Nanobody recognition of a GYD domain protein

The target was a GYD domain-containing protein from Chloroflexota.

Target sequence: MKHMAILTHGPETCAAAIAEIGDKANSALAQLEVGSEKNGVTIEGFWVDPPGHQFYLLADAPNAHAVSQLTVELQLFHWNTVDIHAVITVEEARSLIAH

Starting nanobody: EVQLVESGGGLVQPGGSLRLSCAASGRTFSITSMAWFRQAPGQEREFVAGILVSDGLTLYADSVRGRFTNSRDNSKNTLYLQMNSLRAEDTAVYYCAAIASSRIRYSSLPGALDYWGQGTLVTVSS

Structure prediction before any mutation:
């Protein structure tokens, strides 16, 4: 099942402003493949919006708990608010309303 | 709407243990995550431990991992923090906080928490 995790921080807690946060961000990128395999998560996209101080992580996972565990293990939670949405494609949504 | 009340703070020697409680009341069904924060004198409020209500997933700051255990009694709407191997740097006012949301949301950032308790003082000193 697809999940969109939206990670939000402030300018004061941004990787660009704080070296320690920059180290956590680099560590998360380095561990992404191993951490996703460990948690049964397939990463379908990982994007940053620098002016918005947000990351967007599209993950295929058995449930939202697997995505939550991943964000914790990658230390993304330590400097972000994490907000997880279960999502479907437009094609899947059409199938739900088909007669 | 949600009220949070901490208890269990006190004076303890280094290496000792203490258990904090946070009783939640009011519209508690909307709570999706709860957390402990602490604030030492002259310091900003910092995340200590958190829990997701739906599945009990526990979240820990690196400084307390392995020493503190976060747990929740769903039937009593009570969050607990078992603090072991206490150190002088653990001295702080400990706050309980919560997020109310329709989906999974959790944060280590104080500004993202919707509800706060009044705090309980923990002093670690010989």
């Amino acid at each position: 099942m697809k999940h969109m995790a939206i990670l939000t921080h402030g300018p004061e807690t941004c990787a660009a402003a704080i070296a320690e946060i920059g180290d956590k961000a680099n560590s998360a990128l380095a561990q992404l493949e191993v951490g996703s395999e460990k948690n049964g998560v397939t990463i379908e996209g990982f994007w940053v919006d620098p002016p918005g101080h947000q990351f967007y992580l599209l993950a295929d996972a058995p449930n939202a708990h697997a995505v939550s565990q991943l964000t914790v293990e990658l230390q993304l939670f330590h400097w972000n608010t994490v907000d997880i949405h279960a999502v479907i494609t437009v094609e899947e949504a059409r199938s739900l309303i088909a007669h | 709407e949600v009220q949070l009340v901490e208890s269990g703070g006190g004076l303890v020697q280094p290496g000792g243990s203490l258990r904090l409680s946070c009783a939640a009341s009011g519209r508690t069904f909307s709570i999706t995550s709860m957390a402990w924060f602490r604030q030492a004198p002259g310091q900003e409020r910092e995340f200590v431990a958190g829990i997701l209500v739906s599945d009990g997933l526990t979240l820990y700051a690196d400084s307390v991992r392995g020493r503190f255990t976060n747990s929740r009694d769903n039937s009593k709407n009570t969050l607990y923090l078992q603090m072991n191997s206490l150190r002088a740097e653990d001295t702080a006012v400990y706050y309980c906080a919560a997020i109310a949301s329709s989906r999974i949301r959790y944060s280590s950032l104080p500004g993202a928490l919707d509800y706060w308790g009044q705090g309980t003082l923990v002093t670690v000193s010989s």

The site combined a helical face, including target Ser68, Val72 and Phe77, with a strand running from Thr81 to His85. The binder's CDR2 loop lay against the helical face, while CDR3 paired with the strand, backbone to backbone. Residues are numbered sequentially along each chain, without an antibody numbering scheme.

All structures were predicted, and every binding outcome was computed from their interfaces rather than measured. Each candidate was made from, and compared with, the best design so far, called the template.

1. Binder serine 54, aspartate 55 and tyrosine 106 were each mutated to asparagine. Ser54 had grazed target His65, and Asp55 had hydrogen-bonded to it. Tyr106 had lain against target Ser68, Phe77, Val82 and Ile84, with hydrogen bonds to Thr71 and the Val82 backbone. The candidate was predicted to impair binding severely and could not be placed reliably. Losing the ring that bridged helix and strand was a plausible cause, though not an isolated one.

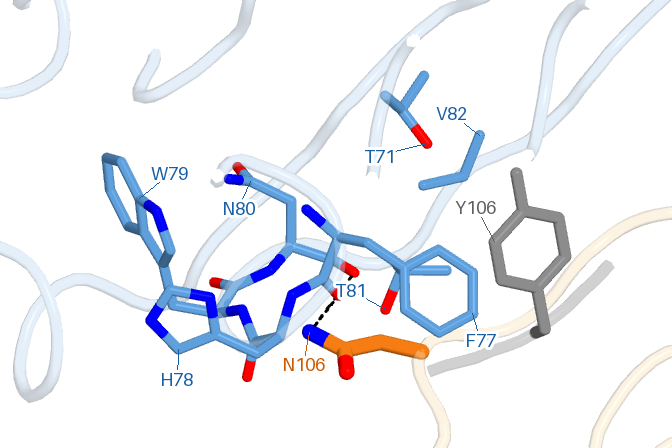
Tyrosine 106 to asparagine near target Thr71, Phe77 and Val82, with the old side chain gray, the new one orange and target residues blue. In every panel, a dashed line is a polar contact in that particular model; some don't hold up in repeat predictions, and the text doesn't count them.

2. Binder isoleucine 104, which touched target Ile84 and paired with its backbone, was mutated to phenylalanine. This was computed to be unfavorable. The new residue kept both interactions and reached target Ala64, so shape may have mattered more than added contact.

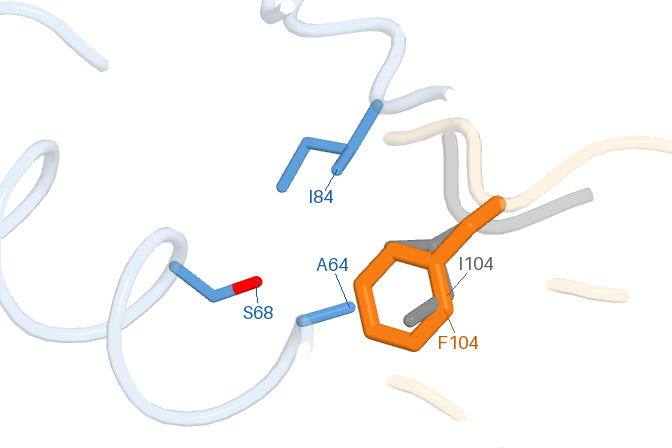
Isoleucine 104 to phenylalanine, with target Ala64, Ser68 and Ile84.

3. This candidate combined aspartate 55 to threonine, arginine 105 to asparagine and leucine 109 to isoleucine. The old residues had, respectively, hydrogen-bonded to target His65, formed a salt bridge with Asp83, and rested on Trp79 and Asn80. The set was expected to reduce affinity greatly. No dependable complex emerged, and the damage could not be assigned to one mutation.

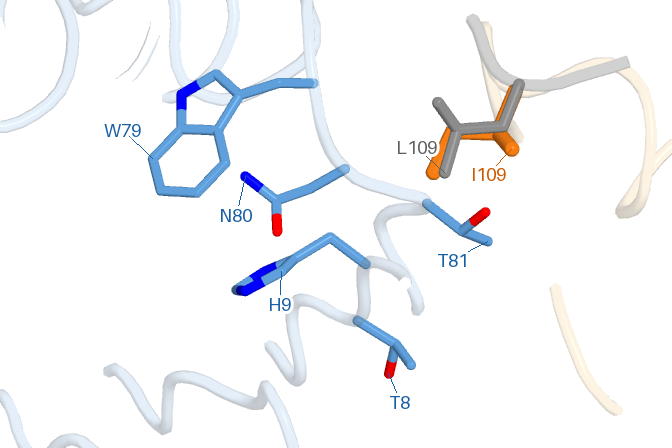
Leucine 109 to isoleucine, overlaid on the template's pose near target Trp79 and Asn80.

4. Binder leucine 109, resting on target Trp79 and Asn80, was mutated to lysine. By the model, this candidate was far less likely to bind. The lysine only brushed the target, and the links from binder Tyr60 to target His78 and binder Asp62 to target Lys24 disappeared. In this setting, hydrophobic contact had apparently been traded for a charge without a partner.

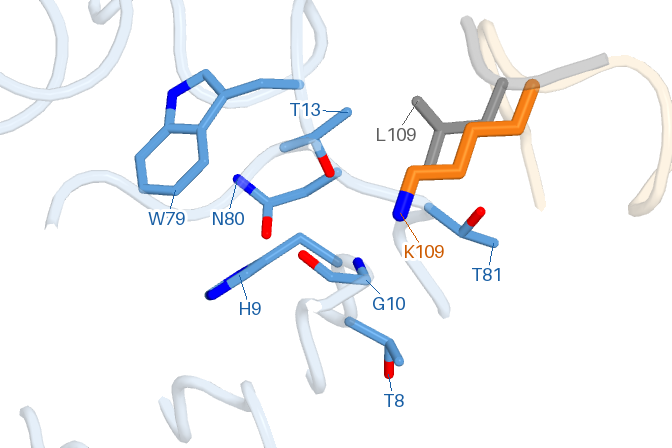
Leucine 109 to lysine, with target His9, Thr13, Trp79 and Asn80.

5. Isoleucine 104 to threonine, tyrosine 106 to arginine and serine 107 to aspartate came together. These binder residues had hydrogen-bonded along the target strand to Ile84, Val82 and Thr81, respectively. The combination was computed to be highly unfavorable, with no trustworthy binding geometry. Polar and charged replacements may have disrupted the packing that supported strand pairing.

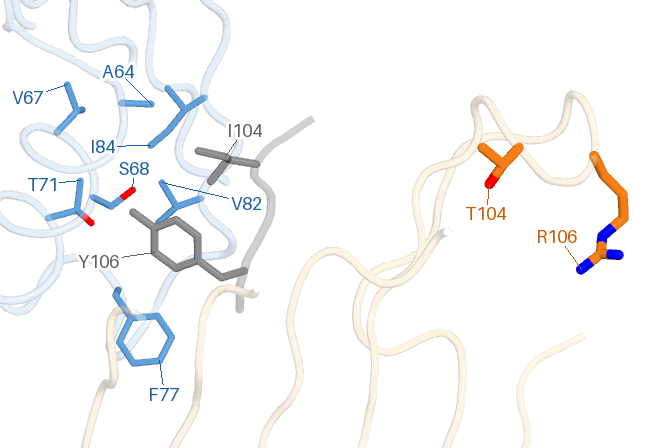
Tyrosine 106 to arginine and isoleucine 104 to threonine, overlaid on the template's pose near target Phe77, Val82 and Ile84.

6. Phenylalanine 29 in the binder's CDR1, which had no lasting target contact, was mutated to serine. Predicted binding was essentially unchanged, and the template was retained. Serine also stayed clear of the target, probably explaining the indifference, although binder Tyr60 lost its hydrogen bond to target His78.

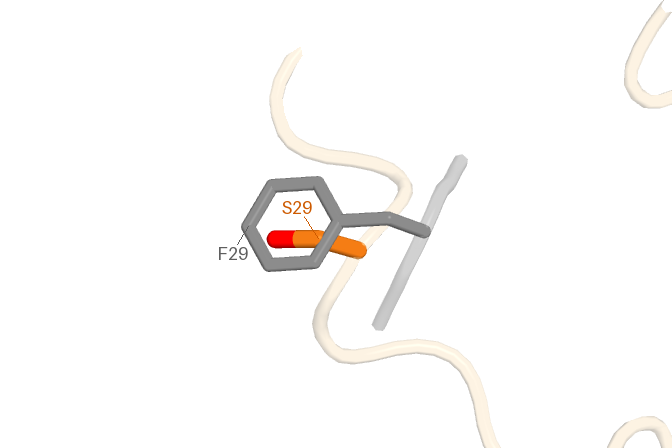
Phenylalanine 29 to serine, with no target residue near enough to draw.

7. Binder arginine 105, which lay against target Thr81 and formed a salt bridge with Asp83, was mutated to lysine. This was expected to enhance affinity, and the candidate became the template. Lysine touched both residues but lacked the salt bridge, and binder Tyr106 lost contact with target Ile84. The contacts did not explain the gain.

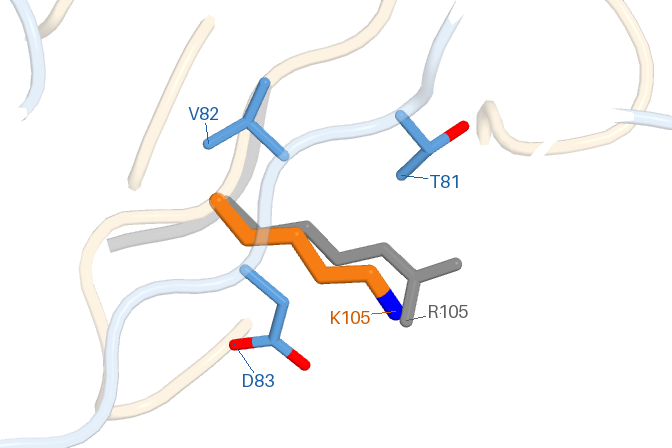
Arginine 105 to lysine, with target Thr81, Val82 and Asp83.

8. Binder tyrosine 106, which contacted target Ser68, Thr71, Phe77 and Val82, was mutated to aspartate. This alone was predicted to impair binding sharply, leaving no credible bound arrangement. A short carboxylate presumably could not replace a ring that covered nonpolar surface while offering a hydroxyl for hydrogen bonding.

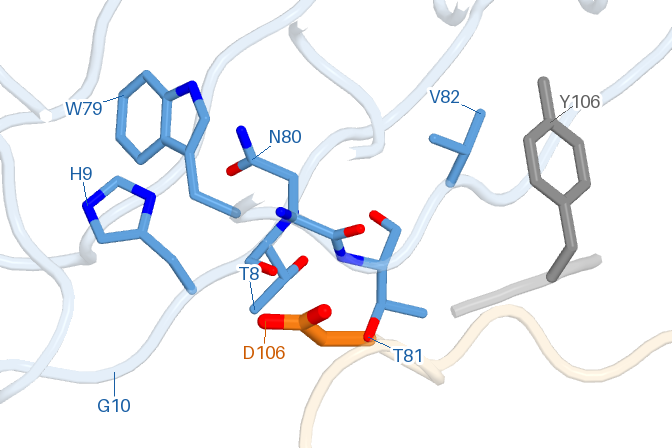
Tyrosine 106 to aspartate, overlaid on the template's pose with target Trp79, Asn80, Thr81 and Val82.

9. This candidate combined leucine 52 to isoleucine, serine 108 to alanine and leucine 109 to lysine. Binder Leu52 had grazed target Ser68, Ser108 had hydrogen-bonded to the backbone of target Phe77, and Leu109 had touched target Asn80. The set was predicted to improve binding and became the template. Ile52 brushed target Ser68 and Val72, Ala108 sat against target Phe77, and Lys109 formed a salt bridge with target Glu12. Binder Tyr106 also gained packing and a hydrogen bond with target Val72. Unlike in candidate 4, the lysine found an acidic partner, perhaps because the other changes shifted the loop, but no mutation could be credited alone.

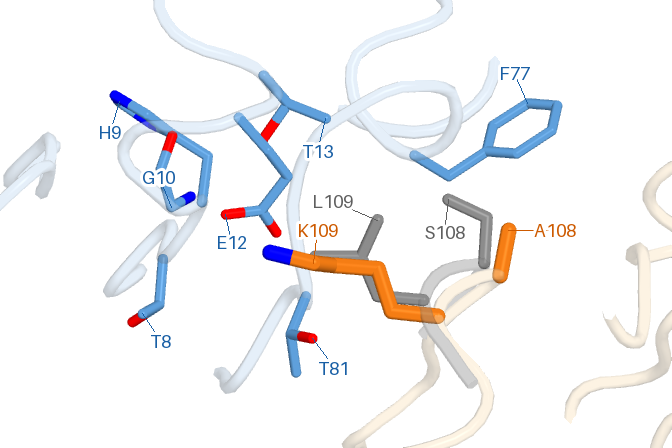
Leucine 109 to lysine and serine 108 to alanine, with target Glu12, Phe77 and Thr81.

10. Binder serine 107, hydrogen-bonded to target Thr81, was mutated to isoleucine. The model made this candidate much less likely to bind and gave it no reliable position. Isoleucine removed the hydroxyl and added bulk, either of which could have disturbed the close approach to the strand.

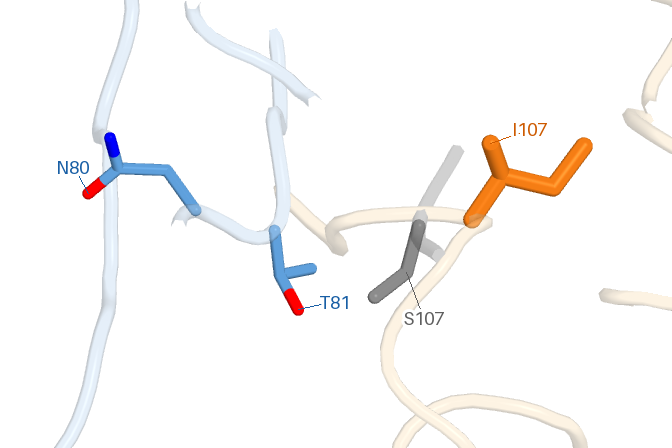
Serine 107 to isoleucine, overlaid on the template's pose near target Asn80 and Thr81.

11. Lysine 105 to arginine accompanied tyrosine 106 to threonine and serine 107 to asparagine. This binder segment had engaged target Thr81 through Asp83, with Tyr106 also reaching target Thr71, Val72 and Phe77. The mutations were expected to reduce affinity steeply, and no convincing complex formed. Arginine had been compatible with the starting interface, so the other two mutations were the likelier main causes.

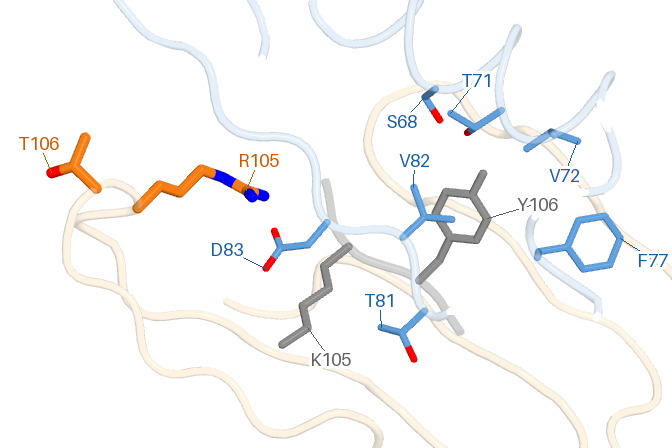
Tyrosine 106 to threonine and lysine 105 to arginine, overlaid on the template's pose near target Thr71, Phe77 and Asp83.

12. Binder alanine 108, seated against target Phe77, was mutated to isoleucine. This was computed to be strongly unfavorable. Isoleucine met target His78 instead, and binder Tyr106 lost its hydrogen bond to target Val72. A space that accepted serine or alanine was probably too tight for a branched side chain.

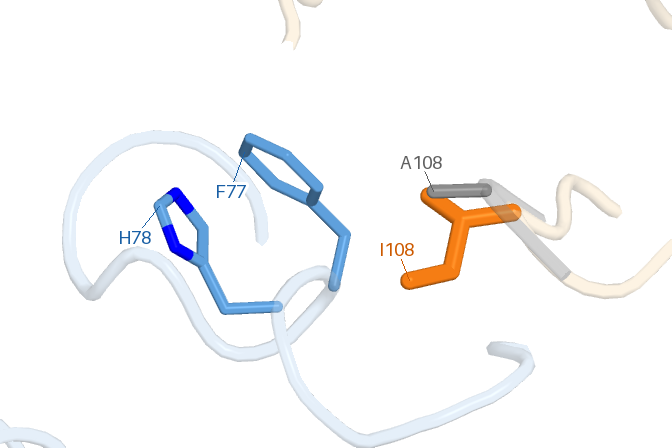
Alanine 108 to isoleucine, with target Phe77 and His78.

13. Binder isoleucine 52, only lightly touching target Ser68 and Val72, was mutated to valine. The change was predicted to impair binding greatly. Valine made no lasting contact, and binder Tyr106 switched a hydrogen bond from the backbone of target Val72 to that of Ser68. The longer side chain may have helped position CDR3.

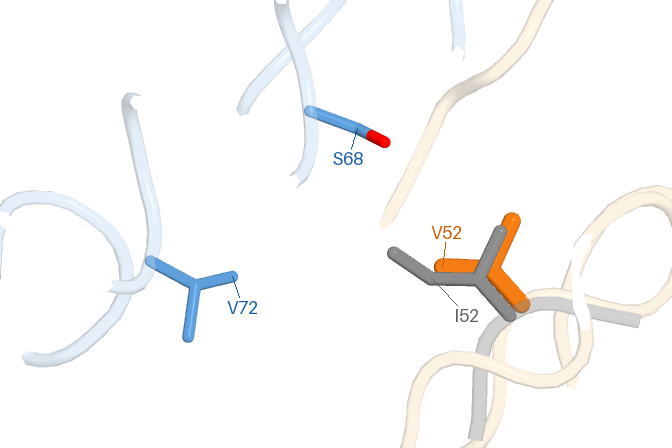
Isoleucine 52 to valine, with target Ser68 and Val72.

14. Binder alanine 112, in contact with target Thr81, was mutated to leucine. This was expected to reduce affinity markedly. Leucine kept that contact, binder Asp55 gained a hydrogen bond to target Ser68, and binder Lys105 gained a salt bridge with target Asp83. These contacts left the loss unexplained, although crowding was possible.

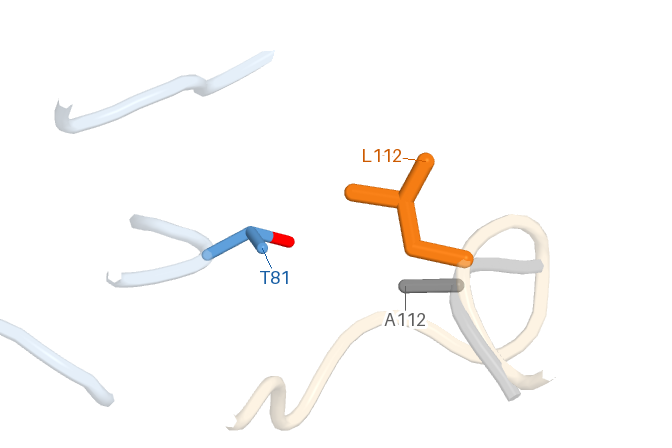
Alanine 112 to leucine, with target Thr81.

15. Leucine 57 to tyrosine and threonine 58 to serine were joined by serine 107 to aspartate. Binder Leu57 had rested on target Gln69 and Val72, Thr58 had grazed the same valine, and Ser107 had hydrogen-bonded to target Thr81. By the model, the candidate was far less likely to bind, and its placement was uncertain. Every candidate replacing Ser107 had fared similarly, implicating that position without clearing the others.

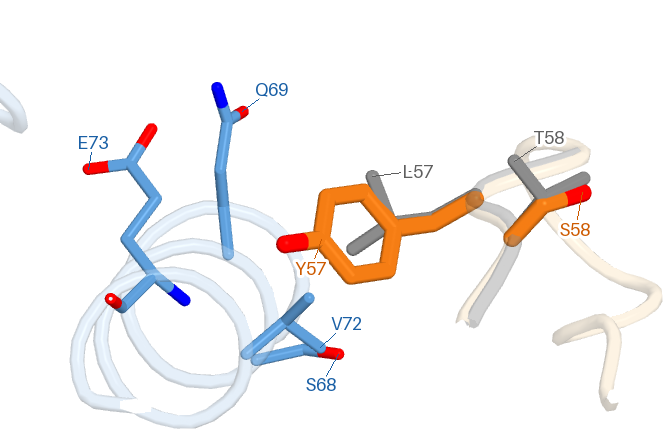
Leucine 57 to tyrosine and threonine 58 to serine, overlaid on the template's pose near target Gln69, Val72 and Glu73.

16. Binder isoleucine 104, nestled among target Ala64, His65, Ser68 and Ile84, was mutated to leucine. This was computed to be very unfavorable. Leucine preserved the backbone pairing but lost His65 and Ser68, while binder Tyr106 disengaged from target Val72. Together with the phenylalanine result, this suggested that isoleucine's particular branching suited the site.

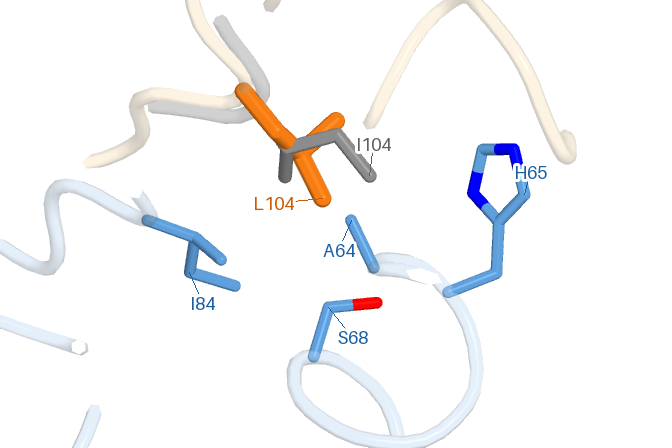
Isoleucine 104 to leucine, with target Ala64, His65, Ser68 and Ile84.

The best design was candidate 9, carrying leucine 52 to isoleucine, arginine 105 to lysine, serine 108 to alanine and leucine 109 to lysine. Its interface was modelled with confidence, and it was predicted to bind far better than the starting nanobody.

Final sequence: EVQLVESGGGLVQPGGSLRLSCAASGRTFSITSMAWFRQAPGQEREFVAGIIVSDGLTLYADSVRGRFTNSRDNSKNTLYLQMNSLRAEDTAVYYCAAIASSRIKYSAKPGALDYWGQGTLVTVSS

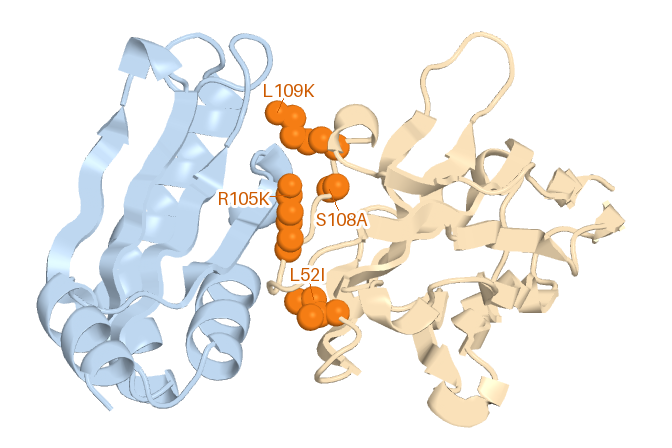
The final complex, with the target pale blue, the binder pale orange and side chains differing from the start as orange spheres.

The predictions favored a CDR3 paired with the target strand and fitted closely against the helical face. Its core was isoleucine at binder position 104 beside target Ile84, tyrosine at 106 spanning target Thr71, Phe77 and Val82, and a small hydrogen-bonding serine at 107 against target Thr81. Around these, they favored alanines at 108 and 112, lysine over arginine at 105, and isoleucine over valine at 52. Lysine at 109 was favored only in the combination where it reached target Glu12. Binder Phe47, Leu57 and Leu59 covered target Val72 and Phe77, and binder Asp55 held target His65, though none was tested alone. The changes to avoid were replacing Tyr106 or Ser107, reshaping Ile104, shortening Ile52 and adding bulk at 108 or 112.